Biochemist: Our target is a protein containing a putative catalytic core domain of the NTP pyrophosphohydrolase MazG, and our binder is a nanobody.

Target: MESRIGLSPEELITIFNRMYLEVWAKTREKVDWESAKISKQIAEGKEVDIASLLVELMEVVITAARDGTILAIYENNEKVVEDLRQAGIELPARELTN

Starting nanobody: EVQLVESGGGLVQAGGSLRLSCAASGSVSSARSQRWYRQAPGKQRELVASIAASDRIKYVDSVKGRFTISRDNAENTLYLQMNSLKPEDTAVYYCWDFFVSGGPYEYWGQGTQVTVSS

Computed backbone of the complex, before any changes:
């Protein structure tokens, strides 16, 4: 097996999958509600602002992708520091915060 | 806002076992990094065990083979099973939780006392 620095592909995918499931759980109720509301508006001959709804849903997804990426980078950086120290490379001590 | 509450601490004789729990109240992310720290009187707080959002687990050498970290995402609860306890394990044990949801959030529990007698 090759030596690697940082998180494995499987460890990275685990972070992404947890974020994906959380986004789905958070938005499921909103998607169901908006779908029913849109169906009623169409049946009543009303104009529907689909673009605004799409922007709202995209913002939820984009925010989750950003947050998941930040978390993945944070955990990868910690693993890289650990790997370098295990390889005998001395690094500054990480400060603990309260 | 999130609050972390530890339980399961107490007095136990050397060689005994305890199981610590850390329950999160409030809106937490399932993609989160969680740790147990401990602080003995007059000493700095030290990492004991961690379970990352990637499910990667780490232990400090002095507890390997004796302590087990685990979590139950459905109950938002972190556990530390402590077996073969020694007097040097005497400390206040703190849980720690980190996740990103709009921004980075870090939370500490208030701590639970573990006392191991000879």
């Amino acid at each position: 097996m090759e030596s690697r620095i940082g998180l494995s592909p499987e460890e990275l995918i685990t972070i992404f999958n947890r974020m994906y499931l959380e986004v789905w759980a958070k938005t499921r109720e909103k998607v169901d509600w908006e779908s029913a509301k849109i169906s009623k508006q169409i049946a009543e001959g009303k104009e529907v602002d689909i673009a605004s709804l799409l922007v709202e849903l995209m913002e939820v997804v984009i925010t989750a992708a950003r947050d998941g990426t930040i978390l993945a980078i944070y955990e990868n950086n910690e693993k890289v520091v650990e790997d370098l120290r295990q390889a005998g490379i001395e690094l500054p001590a990480r400060e603990l915060t309260n | 806002e999130v609050q972390l509450v530890e339980s399961g601490g107490g007095l136990v004789q050397a060689g005994g076992s305890l199981r610590l729990s850390c329950a999160a109240s409030g809106s937490v992310s399932s993609a989160r990094s969680q740790r147990w720290y401990r602080q003995a009187p007059g000493k700095q707080r030290e990492l004991v065990a961690s379970i990352a959002a990637s499910d990667r687990i780490k232990y400090v050498d002095s507890v390997k083979g004796r302590f087990t970290i685990s979590r139950d995402n459905a109950e938002n609860t972190l556990y530390l099973q402590m077996n073969s306890l020694k007097p040097e394990d005497t400390a206040v044990y703190y849980c720690w939780d980190f996740f990103v949801s709009g921004g980075p959030y870090e939370y500490w529990g208030q701590g639970t006392q573990v006392t191991v007698s000879s």

What is the site like?

Structural biologist: It is mostly helical, with the target's nonpolar Ile15, Met19, Ile70 and Leu71 among charged residues such as Arg18, Glu22, Glu75, Glu78 and Glu82. All structures and outcomes here are predictions, with no measured affinities behind them. Numbering is sequential along each chain, not by an antibody scheme. Each trial modifies the best design so far, the reference, and is compared with it.

Biochemist: What do Ser30→Asp, Ala53→Met and Gly102→Asn do to the nanobody?

Structural biologist: It is predicted to bind much more weakly. Originally these positions make backbone hydrogen bonds to the target: Ser30 in CDR1 to Glu22, Ala53 in CDR2 to Arg18 and Glu75, and Gly102 in CDR3 to Arg66 and Asp67. Asp30 might repel that Glu22, but the variant has no reliable pose to inspect.

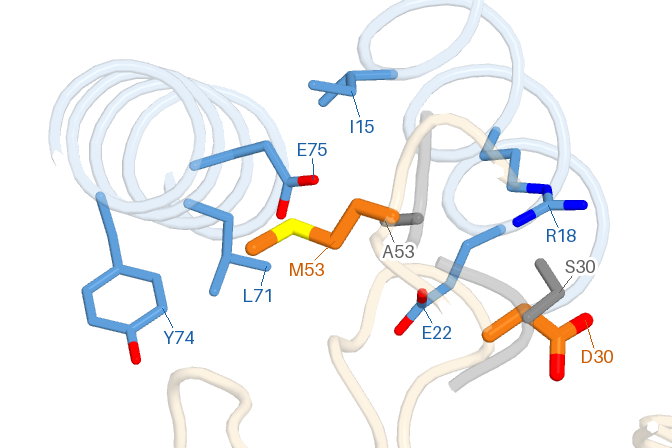
Ala53→Met and Ser30→Asp, with old side chains gray, new ones orange, and target residues including Arg18, Glu22 and Glu75 blue. Throughout, dashed lines are the polar contacts of just the one model drawn; the text follows the consensus of the predictions, so the two can differ.

Biochemist: How about Ser29→Glu, Val100→Leu and Ser101→Thr?

Structural biologist: The calculation strongly disfavors them. In the reference, Ser29 hydrogen-bonds to target Glu22, while Val100 rests against target Asp67, Ile70 and Leu71. The new arrangement is uncertain, though replacing a hydroxyl with a carboxylate beside a glutamate is plausibly costly.

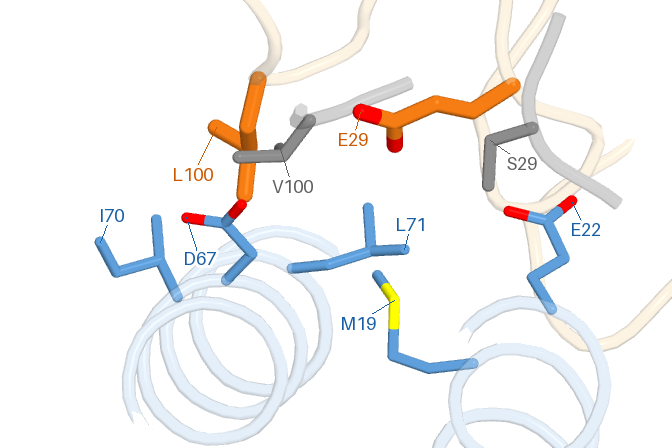
Val100→Leu and Ser29→Glu with target Glu22, Asp67, Ile70 and Leu71.

Biochemist: And Ser33→Asp, Arg35→Lys and Ala53→Ser?

Structural biologist: That set is predicted to be deleterious. Ser33 grazes target Glu75, Arg35 forms a salt bridge with target Glu78, and Ala53 touches target Leu71. Added negative charge near the glutamates could hurt, as could a hydroxyl beside leucine, but without a dependable pose these remain guesses.

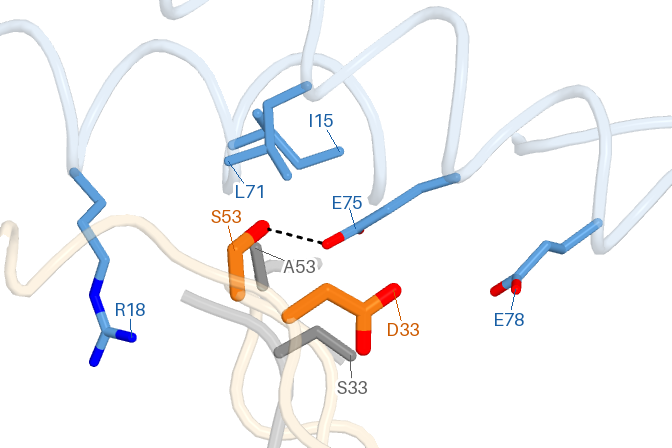
Ala53→Ser and Ser33→Asp with target Leu71, Glu75 and Glu78.

Biochemist: What about Ser30→Thr with Ala53→His?

Structural biologist: Much weaker binding is predicted. Both original residues hydrogen-bond through their backbones, so different side chains might disturb that close approach. The variant cannot be placed well enough to tell.

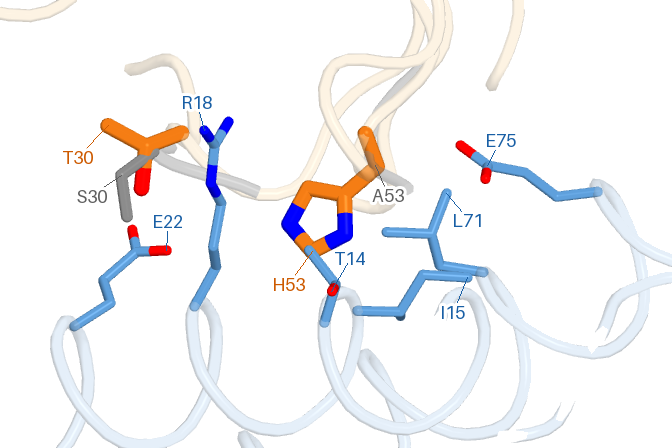
Ala53→His and Ser30→Thr with target Arg18, Glu22, Leu71 and Glu75.

Biochemist: Ser54→Pro and Asp55→Leu, both in CDR2?

Structural biologist: They are predicted to be strongly deleterious. Ser54 hydrogen-bonds to target Glu75 through backbone and side chain, and Asp55 pairs with target Arg18. No trustworthy pose emerges, but proline has neither an amide hydrogen nor a hydroxyl, and leucine cannot form a salt bridge.

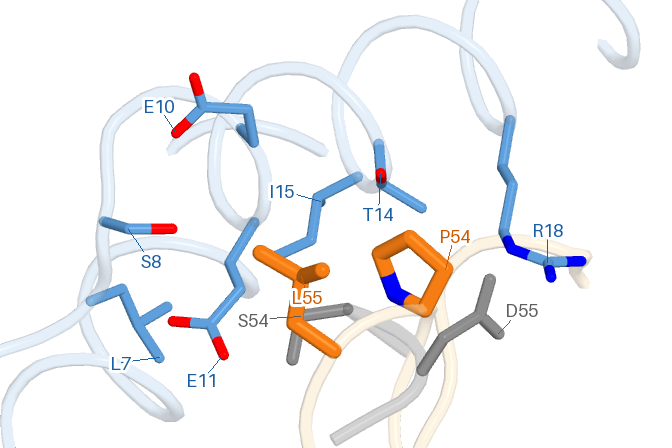
Ser54→Pro and Asp55→Leu, overlaid on the reference pose, with target Glu11, Ile15 and Arg18.

Biochemist: How do Ser30→Gly, Arg56→Leu and Ser101→Trp fare?

Structural biologist: They are disfavored by the calculation. Leucine cannot keep Arg56's salt bridge to target Glu82, and tryptophan adds bulk where Ser101 only brushes target Lys26 and Asp67. With the new pose unresolved, the cause stays open.

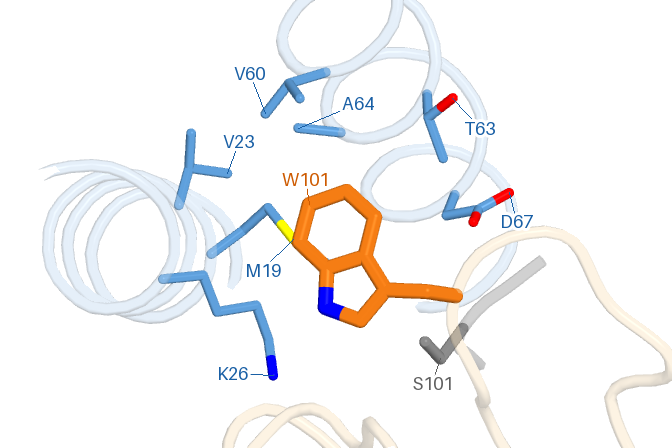
Ser101→Trp with target Met19, Lys26 and Asp67.

Biochemist: What happens with Ser30→Asn, Ala52→Asn and Ser101→Thr?

Structural biologist: The trial is predicted to be neutral. Asn30 keeps the backbone bond to target Glu22. Two marginal contacts become firmer: Asn52 lies against target Glu75, and Thr101 hydrogen-bonds to target Asp67. However, the binder's Gly102 loses its own bond to that aspartate, perhaps offsetting the gains.

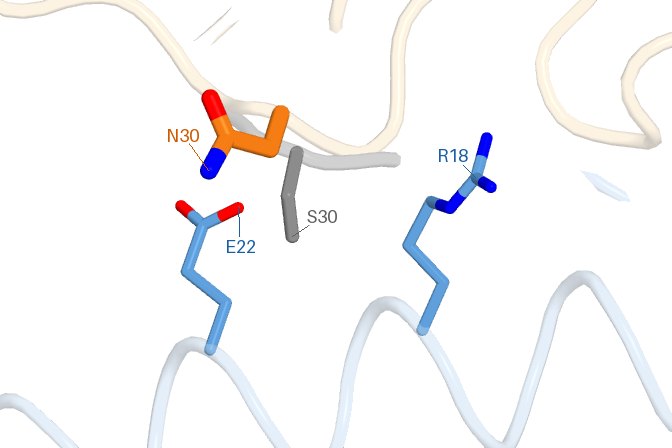
Ser30→Asn with target Arg18 and Glu22.

Biochemist: And Ala52→Thr, Val100→Ile and Ser101→Val?

Structural biologist: Predicted binding is essentially unchanged. Thr52 adds a hydrogen bond to target Glu75, Ile100 keeps valine's partners, and Val101 reaches target Met19, while binder Gly102 again loses its bond to target Asp67. The starting nanobody remains the reference.

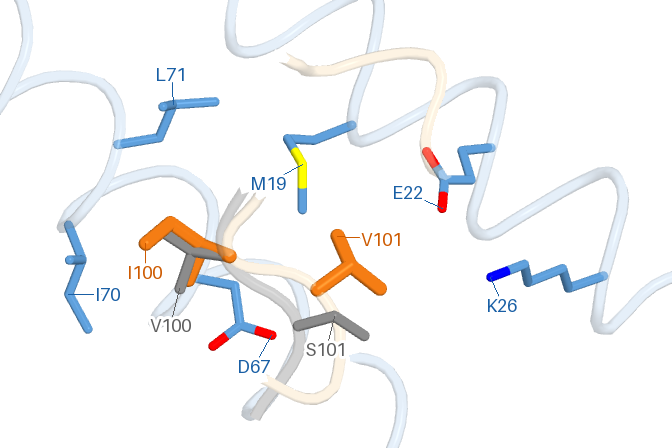
Val100→Ile and Ser101→Val with target Met19, Asp67, Ile70 and Leu71.

Biochemist: What of Ala31→Pro, Arg56→Glu and Phe98→Tyr?

Structural biologist: This variant is predicted to bind far more weakly. Ala31 originally sits against target Arg18 and Met19, and Phe98 against target Leu71 and Tyr74. The new contacts are unknown, but proline might distort CDR1, and reversing Arg56's charge could turn attraction to target Glu82 into repulsion.

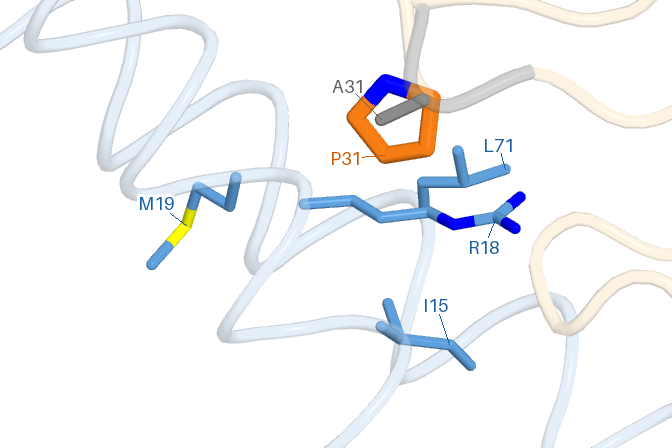
Ala31→Pro with target Ile15, Arg18, Met19 and Leu71.

Biochemist: How about Ser33→Gly, Arg56→Trp and Phe98→Leu?

Structural biologist: This variant is predicted to bind more tightly and becomes the reference. Arg56 pairs with target Glu82 but also lies near the target's positive Lys79. Tryptophan removes that like-charge encounter and spreads across target Leu7, Glu78, Lys79 and Glu82; even charged side chains offer a ring hydrocarbon surface to lie on. Gly33 still only grazes target Glu75, and Leu98 has no persistent contact in place of phenylalanine's.

Elsewhere, binder Ala52 and Ser54 gain packing with target Glu75 and Leu7 respectively, and framework Asp61 gains a salt bridge to target Arg85. Tryptophan is a tempting explanation, but the three mutations share the credit.

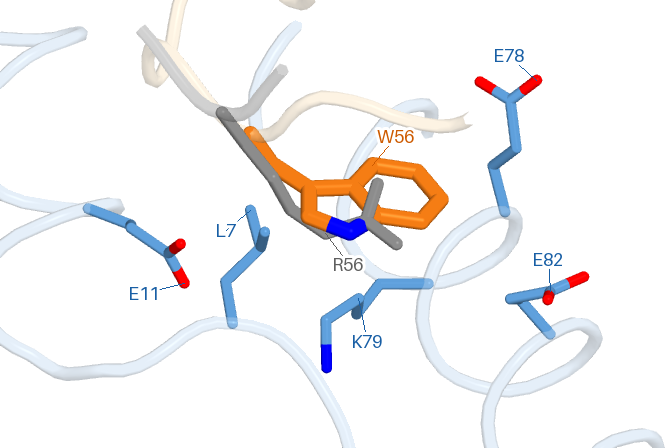
Arg56→Trp with target Leu7, Glu78, Lys79 and Glu82.

Biochemist: From there, what do Ser30→Asn and Ser54→Asp do?

Structural biologist: The pair is heavily disfavored by the calculation. In this reference Ser30 only skims the target, whereas Ser54 contacts its Leu7, Glu11 and Ile15 and bonds to its Glu75. There is no reliable new pose, but I suspect aspartate between two glutamates, since Asn30 appears in an earlier neutral trial.

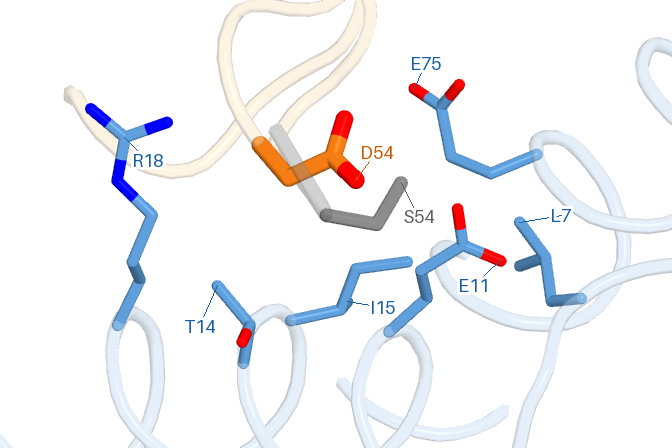
Ser54→Asp with target Leu7, Glu11, Ile15 and Glu75.

Biochemist: And Ala31→Pro, Ala53→Met and Val100→Phe?

Structural biologist: Weaker binding is predicted. Pro31 loses alanine's contact with target Met19, Phe100 loses valine's with target Leu71, and binder Trp56 leaves target Leu7. Yet Met53 keeps the backbone bonds and adds packing against target Arg18 and Met19, while binder Arg32 pairs with target Glu22. Methionine can thus be accommodated, but the losses apparently outweigh the gains.

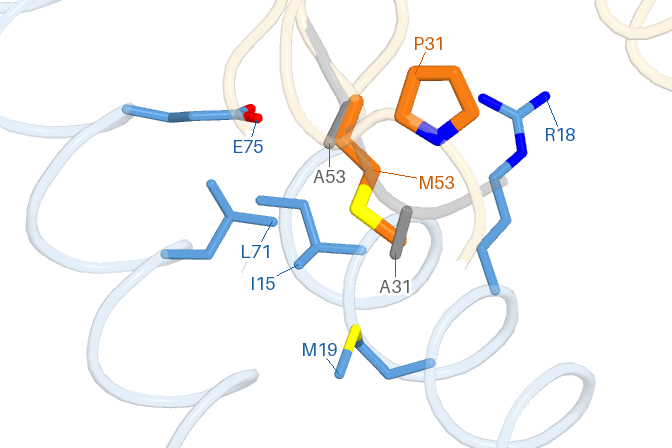
Ala53→Met and Ala31→Pro with target Arg18, Met19, Leu71 and Glu75.

Biochemist: What about Ala31→Met, Ala53→Gly and Val100→Pro?

Structural biologist: They are predicted to be highly deleterious. The original side chains cover nonpolar target surface, Ala31 at Met19 and the other two at Leu71. Glycine removes a methyl group and proline constrains the backbone, so the fit may suffer, though the variant's placement is uncertain.

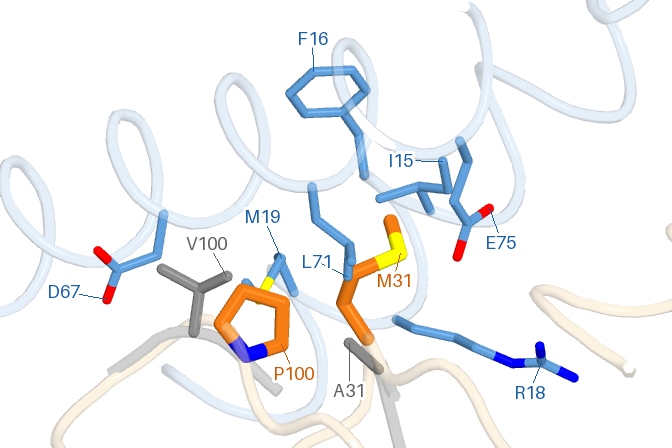
Val100→Pro and Ala31→Met, overlaid on the reference pose, with target Met19, Asp67 and Leu71.

Biochemist: How do Arg35→Lys, Ala52→Gly and Tyr105→Phe fare?

Structural biologist: They are favored by the calculation, and all three enter the reference. Lys35 preserves the salt bridge to target Glu78, Gly52 has less contact with target Glu75 than alanine, and position 105 has no lasting target contact either way. Binder Ser29 gains packing against target Glu22. These modest changes do not clearly explain the result.

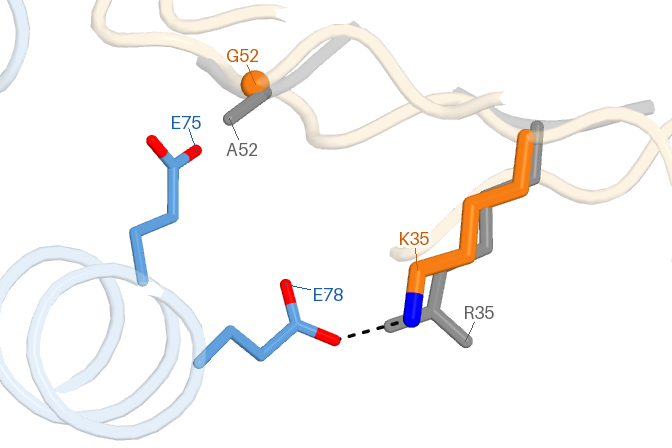
Arg35→Lys and Ala52→Gly with target Glu75 and Glu78.

Biochemist: And Gly52→Glu, Ser54→Asn and Val100→His?

Structural biologist: The prediction is much weaker binding. No pose is convincing, but Glu52 could repel target Glu75, Asn54 could disrupt serine's bonds to it, and His100 would put a polar ring where valine meets target Ile70 and Leu71.

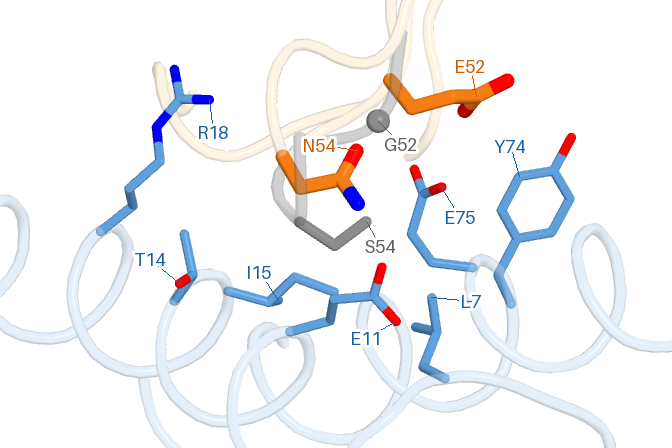
Ser54→Asn and Gly52→Glu with target Glu11, Ile15, Arg18 and Glu75.

Biochemist: What does Ser30→Asn do with Pro104→Ala?

Structural biologist: The pair is predicted to be beneficial and is carried forward. Ser30 leans on target Arg18 in the reference, whereas Asn30 makes a backbone hydrogen bond to target Glu22. Neither proline nor alanine at 104 holds a target contact, but binder Gly102 regains its backbone bond to target Asp67. The loops may settle differently, although neither mutation is isolated.

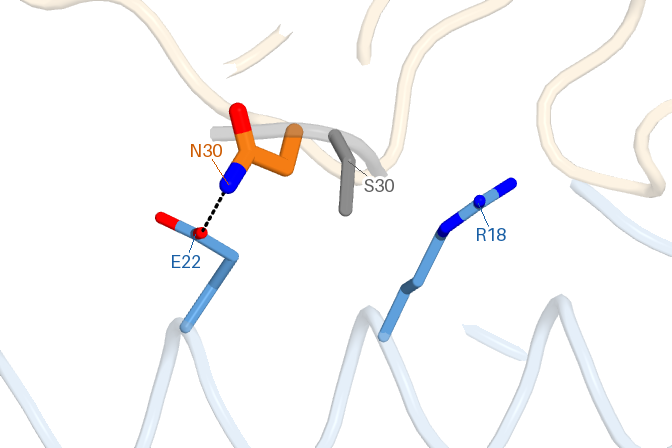
Ser30→Asn with target Arg18 and Glu22.

Biochemist: How about Gly52→Leu, Ser54→Asn and Trp56→Gln?

Structural biologist: The calculation strongly disfavors them. Asn54 keeps only the contact with target Ile15, losing the hydrogen bonds to target Glu75. Gln56 trades tryptophan's broad packing for a hydrogen bond to target Glu11. Binder Asp61 loses its bridge to target Arg85, although binder Lys64 also escapes that like charge. New packing of Leu52 on target Glu75 and binder Ala104 on target Tyr74 seemingly cannot compensate.

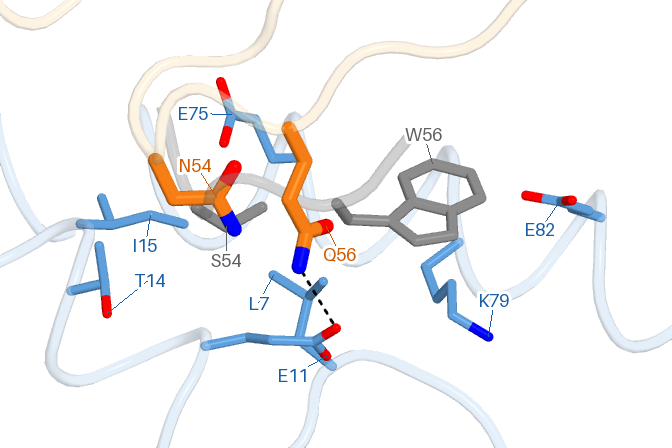
Ser54→Asn and Trp56→Gln with target Leu7, Glu11, Ile15 and Glu75.

Biochemist: Which design comes out best overall?

Structural biologist: The one carrying Ser30→Asn, Ser33→Gly, Arg35→Lys, Ala52→Gly, Arg56→Trp, Phe98→Leu, Pro104→Ala and Tyr105→Phe. It is predicted to bind much more tightly than the start, with a confidently modelled interface.

Its sequence: EVQLVESGGGLVQAGGSLRLSCAASGSVSNARGQKWYRQAPGKQRELVASIGASDWIKYVDSVKGRFTISRDNAENTLYLQMNSLKPEDTAVYYCWDLFVSGGAFEYWGQGTQVTVSS

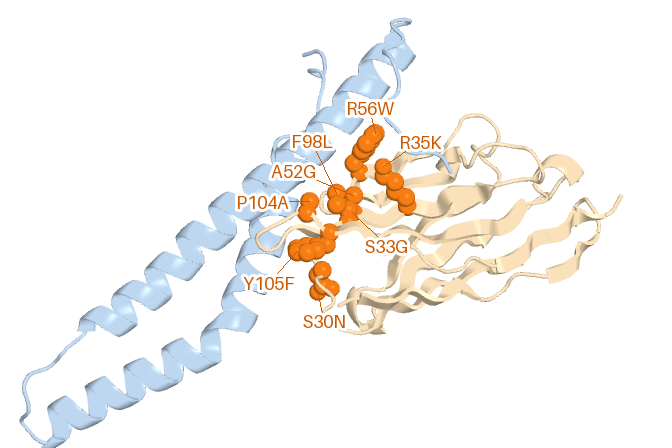
The whole final complex, with the target pale blue, the binder pale orange, and side chains that differ from the start as orange spheres.

Biochemist: So what does this target want from a binder?

Structural biologist: The predictions favor a CDR2 with alanine at 53, its backbone bonded to target Arg18 and Glu75, serine at 54 for that same glutamate, and a broad aromatic at 56 across target Leu7, Glu78, Lys79 and Glu82. Around it they favor complementary charges: binder Lys35, Asp55, Lys58 and Asp61 opposite target Glu78, Arg18, Glu82 and Arg85, respectively.

The favored nonpolar contacts come from Ala31 on target Met19, Leu98 on target Tyr74, and Val100 on target Ile70 and Leu71, where isoleucine also appears tolerated. The backbones of binder Asn30 and Gly102 add bonds to target Glu22 and Asp67.

The calculations disfavor combinations that replace the binder's Ala31, Ala53 or Ser54, put proline at its contact positions, or add acidic side chains beside the target's glutamates. Because the mutations come in groups, each of these preferences remains an inference.